Researcher: The target is a DUF2958 domain-containing protein from Pseudomonadota: MTTLLNDTLRAQLRANSLFAAENHRFDPPPVVKLFTPNAGATWLLSELDAEDIAFGLCDLGMGFPELGFVSLAELEAFRGHWGLPIERDLHFIADKPLSAYAREAHLAGRIVA

The starting binder is a nanobody: QVQLVESGGGMVQPGGSLRLSCAASGFTDDRYSMSWVRRAPGKGPEWVSTINDKRDYISYAESVEGRFTISRDNAKNTLYLQMNSLKPEDTALYYCAKLNPSISEGPHVYWGQGTQVTVSS

Predicted complex (target, then binder):
Amino acid sequence: MTTLLNDTLRAQLRANSLFAAENHRFDPPPVVKLFTPNAGATWLLSELDAEDIAFGLCDLGMGFPELGFVSLAELEAFRGHWGLPIERDLHFIADKPLSAYAREAHLAGRIVA
Amino acid sequence: QVQLVESGGGMVQPGGSLRLSCAASGFTDDRYSMSWVRRAPGKGPEWVSTINDKRDYISYAESVEGRFTISRDNAKNTLYLQMNSLKPEDTALYYCAKLNPSISEGPHVYWGQGTQVTVSS
């Protein structure tokens, strides 16, 4: 059971993952933005595979945002300063493909979203 | 133990070429991106290029696009940067870098010691 992603978001992330498995040039917009409430880390996720491994743009507050894979279980278990969990940005709407966010992030040293 | 070792730097004249290599060892999963970052004298780090060959993603900074080519040989666990049409402003210490995005292990960036590229007439 997960509380970070609802069923609609999981369905979209899984559909993207299935299509990406057969189309390595597939470049969808990110589906969700997750963040740590005490700042520092942000994720823009576009895929979630059958093993609940997500793919997206990861910015861990170190000036080095990059595309990578992260476990949904790891995201859900994380507790930051004062025990705060990772949260979902309820107002995030992607306006460009994940690769465009990645290029912008590399230039800025952080995710701009 | 994760290790990144850059090589292939040197002195060249403007218009020349160099090929940088980054030997990576100690990684058990190479599904993460790898990048080249450079630091010119008196300046902060500047992102140069990134590759994630699992997703056919390659991107370059505008200042090097069309002149530099990033590639990766997964069998040799080696990252390359082919640098053509070099200019004096490409003079910098070049690092390869790899993000470990694992929250449970504590996030960190692996860096090499860098390899110097000097372009002068």

Where do they meet?

Modeller: The site spans target strands carrying Glu47, Phe55, Glu66 and Phe69, a loop carrying Met62 and Phe64, and helices carrying Glu74 and His106. All structures and binding outcomes here are computer predictions, not measurements. Numbering is sequential along each chain, and each candidate is compared with the template, the best design so far.

Researcher: Does changing threonine 50 to glutamate in CDR2 enhance affinity?

Modeller: No, predicted affinity is diminished. Thr50 hydrogen-bonds to target Glu66. Glu50 bonds to target His106 and the Leu67 backbone, but puts a negative charge beside Glu66, and that repulsion probably outweighs the gains.

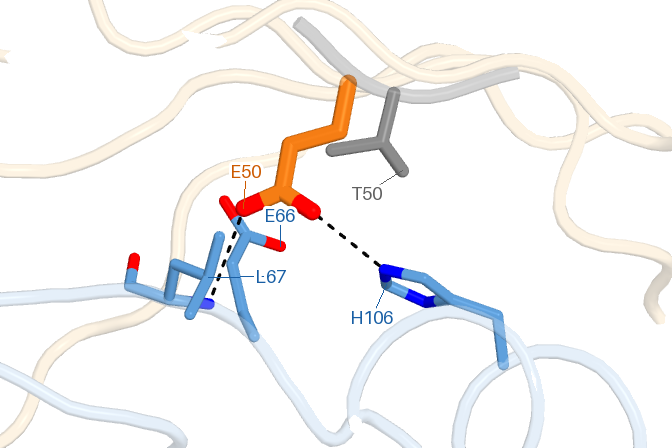
Threonine 50 to glutamate, with the old side chain gray, the new one orange, and target Glu66, Leu67 and His106 blue. Dashes in these pictures mark polar contacts in a single prediction; the text goes by what most predictions agree on, which may be fewer bonds.

Researcher: What is the binding outcome of isoleucine 103 to arginine in CDR3?

Modeller: A large predicted reduction. Ile103 nestles against target Trp43, Glu74 and Phe78. The candidate has no reliable bound structure, but a charged group plausibly suits this largely aromatic patch poorly.

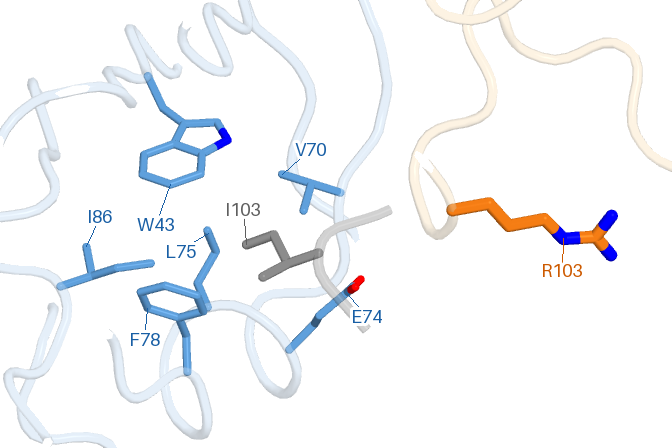
Isoleucine 103 to arginine, overlaid on the template's pose, with target Trp43, Glu74 and Phe78.

Researcher: Is the effect of leucine 99 to lysine in CDR3 positive, negative or null?

Modeller: Strongly negative in the prediction. Leu99 lies against target Phe64 and Glu66, and with lysine the binder cannot be placed confidently. Burying the charge may cost more than the nearby glutamate repays.

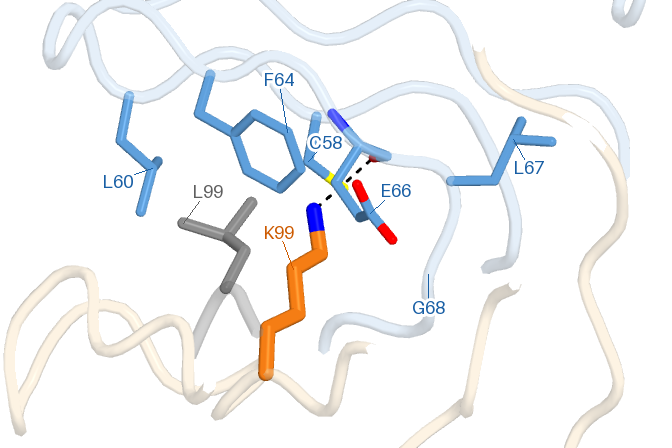
Leucine 99 to lysine, with target Leu60, Phe64 and Glu66.

Researcher: Might threonine 50 to tyrosine make binding poorer?

Modeller: Yes, much poorer binding is expected. No dependable pose emerges. Threonine fits between target Glu66 and His106, where a large ring probably lacks room.

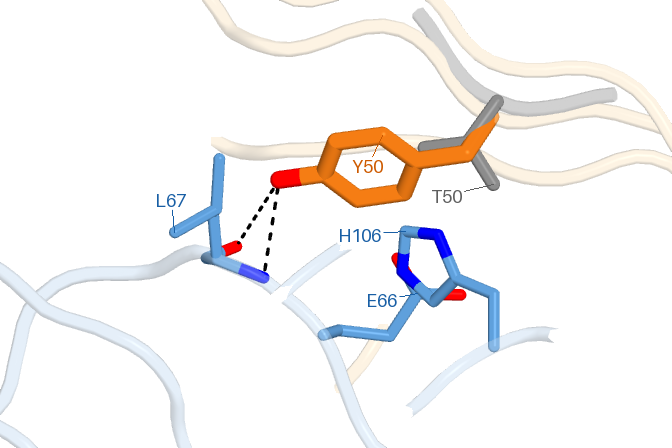
Threonine 50 to tyrosine, with target Glu66, Leu67 and His106.

Researcher: Does serine 35 to arginine in CDR1 help, hurt or make no difference?

Modeller: It is predicted to be neutral. Ser35 touches target Phe64 and hydrogen-bonds to Glu66. Arginine touches both, forming a salt bridge with Glu66 and a hydrogen bond to the target's Pro65 backbone. The cost of stripping water from its charge may cancel those gains. The starting design remains the template.

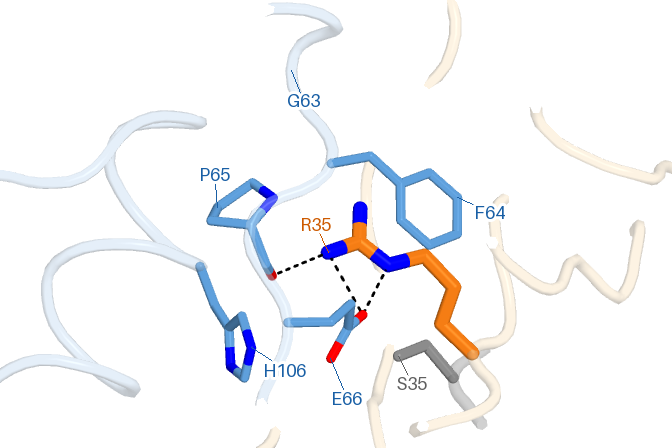
Serine 35 to arginine, with target Phe64, Pro65 and Glu66.

Researcher: Is serine 35 to phenylalanine a favourable substitution?

Modeller: Yes, it is modelled as favourable, and this becomes the template. The hydrogen bond to target Glu66 goes, but the ring rests against Glu66 and Phe64. Binder framework residues Val37, Pro45 and Trp111 also meet target Phe64, suggesting that a hydrophobic enclosure is worth more than the lost bond.

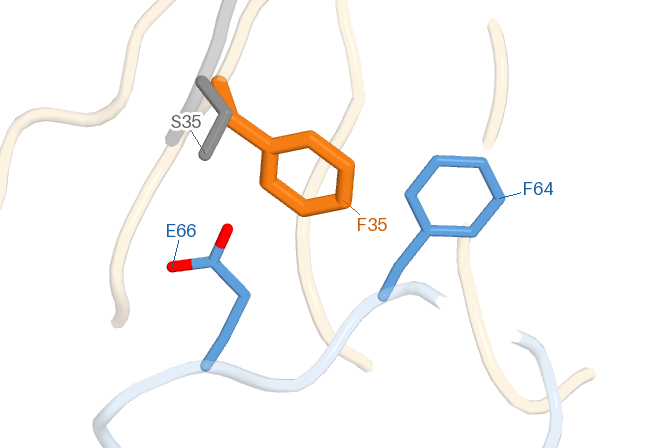
Serine 35 to phenylalanine, with target Phe64 and Glu66.

Researcher: Does valine 109 to isoleucine in CDR3 enhance affinity over that template?

Modeller: Yes, computed affinity is enhanced, and the substitution is kept. Val109 has no stable target contact in that template, whereas isoleucine reaches target Met62 and Phe64. Binder Trp47 also joins the cluster around Phe64. The extra carbon probably fills space beside this greasy loop.

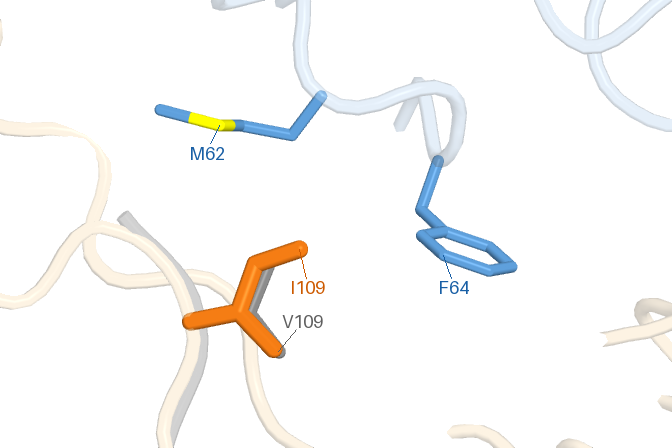
Valine 109 to isoleucine, with target Met62 and Phe64.

Researcher: What comes of lysine 54 to tyrosine in CDR2?

Modeller: A predicted improvement, also carried forward. Lys54 forms a salt bridge with target Glu47 and lies against Phe55 and Phe69. Tyrosine keeps all three partners, now hydrogen-bonding to Glu47. Its ring likely suits the two phenylalanines better while its hydroxyl satisfies the acid.

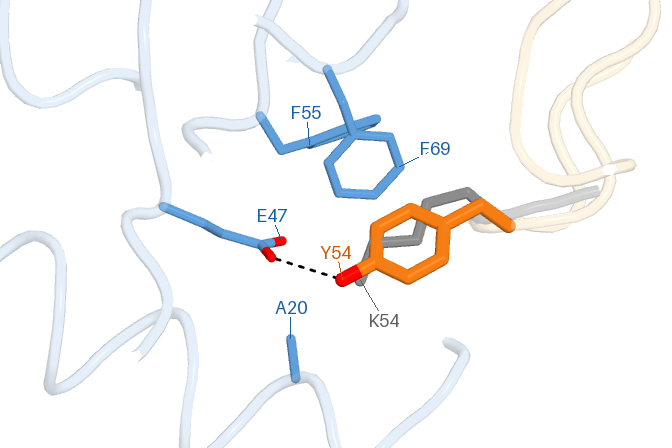
Lysine 54 to tyrosine, with target Glu47, Phe55 and Phe69.

Researcher: Is leucine 99 to asparagine positive, negative or null for affinity?

Modeller: Null, as modelled, so leucine stays. Asparagine gives up leucine's contacts with target Cys58 and Leu60, still touches Glu66, and hydrogen-bonds to the Leu67 backbone. Polar bonding appears to offset lost packing, so this position tolerates a compact, uncharged polar group.

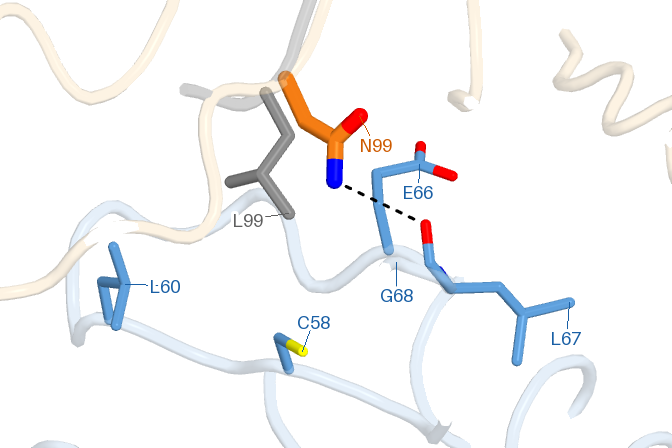
Leucine 99 to asparagine, with target Cys58, Leu60, Glu66 and Leu67.

Researcher: Might arginine 55 to serine in CDR2 weaken binding?

Modeller: Yes, weaker binding is expected. Arg55 pairs with target Glu47, leans on Phe55 and hydrogen-bonds to the Phe26 backbone. Serine seems too short to hold any of them. Binder Arg31 takes over Glu47 and Phe55, apparently without making up the loss.

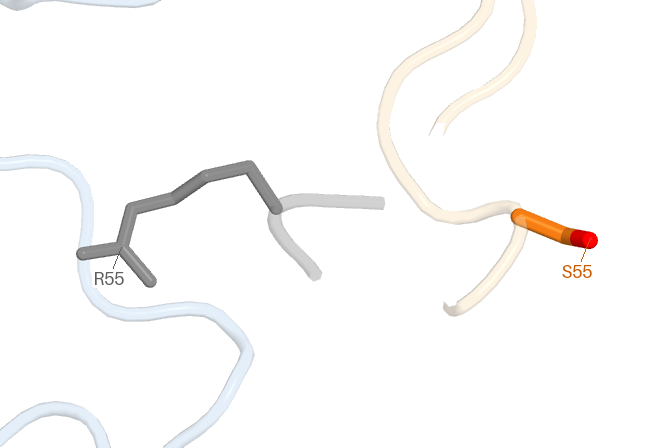
Arginine 55 to serine, with the template overlaid on the candidate's pose and no target residue near enough to draw.

Researcher: How does aspartate 56 to proline in CDR2 rate: helpful, harmful or neutral?

Modeller: Neutral by prediction, and it is not kept. Aspartate only grazes target His24 and Arg25, while proline settles against His24. This peripheral contact seems to matter little.

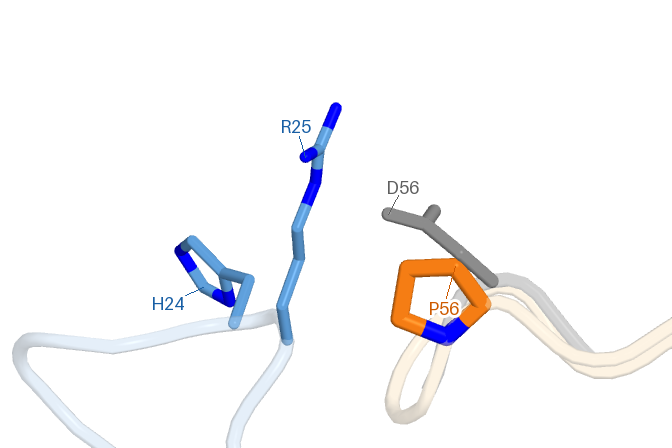
Aspartate 56 to proline, with target His24 and Arg25.

Researcher: Is it favourable to combine tyrosine 32 to glutamate in CDR1, arginine 55 to lysine and leucine 99 to valine?

Modeller: Yes, the prediction is favourable, and all three enter the template. Glu32 touches target Phe69, as tyrosine does. Lys55 leaves arginine's partners for target Asp27, and Val99 retains only target Glu66. Meanwhile binder Arg31 engages target Glu47 and Phe55, binder Asp29 reaches Phe69, and binder Tyr54 releases Glu47 and Phe69. CDR1 thus takes over part of CDR2's surface, though this candidate alone cannot assign credit to any one substitution.

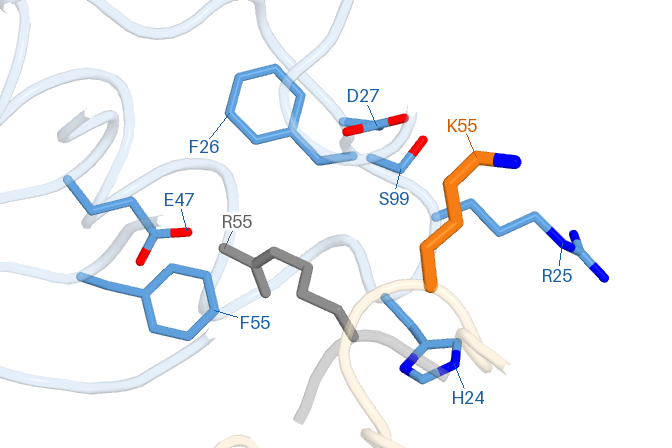
Arginine 55 to lysine, with target Phe26, Asp27, Glu47 and Phe55.

Researcher: Is affinity enhanced by aspartate 29 to phenylalanine and serine 33 to alanine in CDR1, together with lysine 55 to arginine?

Modeller: No, it is predicted to diminish. Phe29 loses aspartate's contact with target Phe69, and Ala33 loses serine's hydrogen bonds to target Glu66 and the Leu67 backbone. Arg55 reclaims target Glu47 and Phe55 as binder Arg31 leaves them. The missing hydroxyl is a plausible cause, but the three effects cannot be separated.

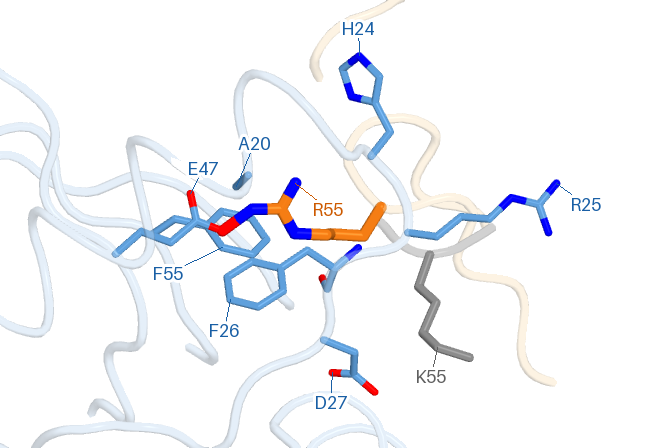
Lysine 55 to arginine, with target Phe26, Asp27, Glu47 and Phe55.

Researcher: What is the outcome of arginine 31 to asparagine, asparagine 52 to arginine and isoleucine 109 to leucine, one in each CDR?

Modeller: A reduction in predicted binding. Asn31 loses the salt bridge to target Glu47 and the contacts with Phe55 and Phe69. Arg52 keeps asparagine's bond to the target's Leu67 backbone and adds Phe55, while Leu109 keeps target Phe64 and adds Met62. The losses point toward position 31, although no candidate tests it alone.

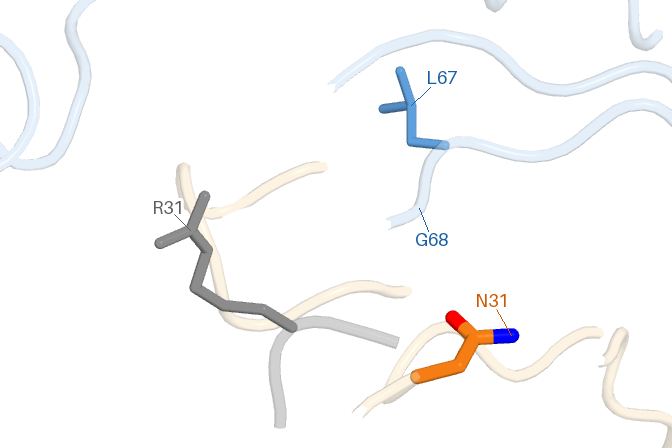
Arginine 31 to asparagine, with the template overlaid on the candidate's pose, beside target Leu67 and Gly68.

Researcher: Is glutamate 32 to tyrosine, on its own, positive, negative or null?

Modeller: Negative, as computed. Glu32 touches target Phe69, but tyrosine here finds no lasting partner. Binder Asp29 and Arg31 also lose contacts, while binder Tyr54 returns to target Glu47 and Phe69. This isolates a benefit of Glu32 in this template, perhaps through positioning CDR1.

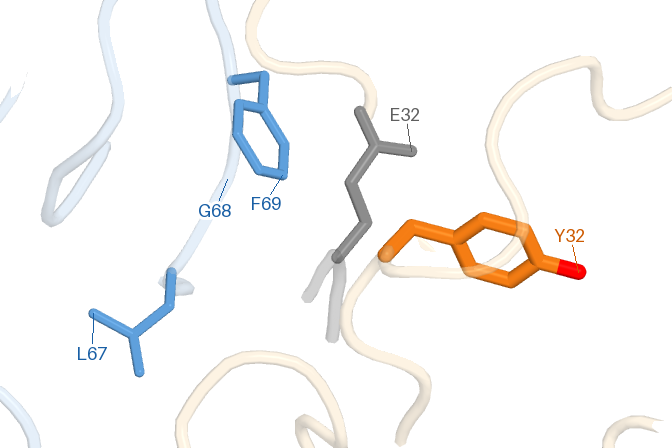
Glutamate 32 to tyrosine, with target Leu67, Gly68 and Phe69.

Researcher: Might the candidate with tyrosine 54 to lysine bind more poorly?

Modeller: Yes, far poorer binding is expected. In this template, Tyr54 hydrogen-bonds to target Asp27 and sits against Phe55, Leu67 and Leu98. Lysine merely brushes target His24, the binder shifts, and its Thr50 and Asn52 each lose a hydrogen bond. The ring appears to anchor CDR2.

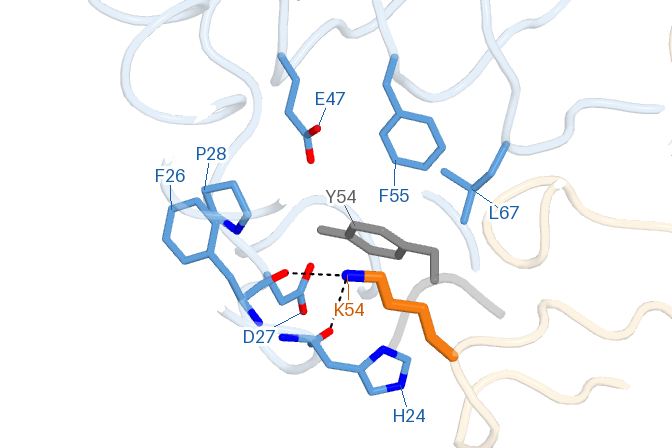
Tyrosine 54 to lysine, with target His24, Asp27, Phe55 and Leu67.

Researcher: Does tyrosine 54 to glutamine help, hurt or leave binding unchanged?

Modeller: It is predicted to hurt badly. There is no trustworthy pose to inspect. Glutamine can hydrogen-bond, but presumably cannot replace the ring's broad contact with target Phe55, Leu67 and Leu98.

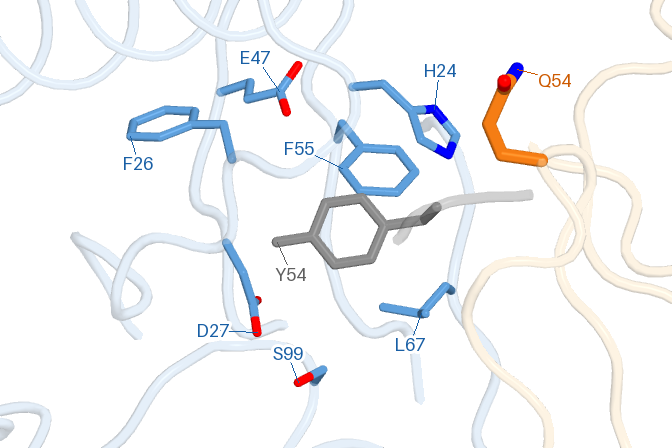
Tyrosine 54 to glutamine, overlaid on the template's pose, with target Asp27, Phe55 and Leu67.

Researcher: Is phenylalanine 35 to lysine favourable for binding?

Modeller: No, it is modelled as strongly unfavourable. Lysine still touches target Phe64 and gains a salt bridge with Glu66, but binder Asp29 and Arg31 lose contacts. A flexible, charged chain is probably a poor substitute for a ring in the cluster around target Phe64.

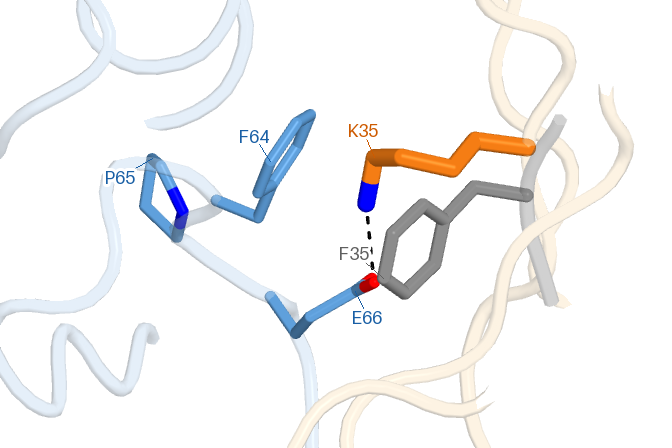
Phenylalanine 35 to lysine, with target Phe64, Pro65 and Glu66.

Researcher: Which design ranks best overall?

Modeller: The template carrying Glu32, Phe35, Tyr54, Lys55, Val99 and Ile109, which is predicted to bind far better than the start: QVQLVESGGGMVQPGGSLRLSCAASGFTDDRESMFWVRRAPGKGPEWVSTINDYKDYISYAESVEGRFTISRDNAKNTLYLQMNSLKPEDTALYYCAKVNPSISEGPHIYWGQGTQVTVSS

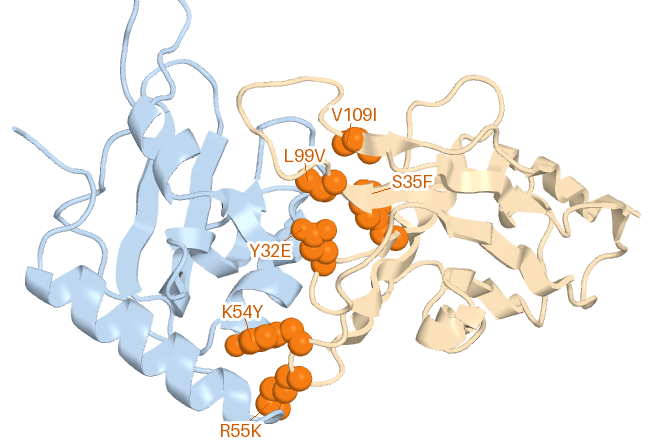
The whole final complex, with the target pale blue, the binder pale orange and the side chains that differ from the start as orange spheres.

Researcher: What does this target want from a binder?

Modeller: The predictions favour hydrophobic cover for target Phe64, from phenylalanine at binder position 35 and isoleucine at 109, backed by the framework. They also favour tyrosine at 54 against target Phe55 and its neighbours, and isoleucine at 103 against target Trp43 and Phe78.

Among polar contacts, the preferred design meets target Glu66 with the small hydroxyl side chains of Ser33 and Thr50, and target Glu47 with Arg31, apparently supported by binder Glu32. The evidence for Ser33 and Arg31 comes only from contacts and combined substitutions. Binder position 99 accepts modest, uncharged side chains, and 55 does better with arginine than serine, though the best design has lysine there.

The predictions argue against acid or bulk at binder position 50, lysine at 35 or 99, arginine at 103, and lysine or glutamine at 54. A new salt bridge to target Glu66 brings no predicted gain in either candidate that forms one, so matching the shape and hydrophobic character of the surrounding surface appears to count for more.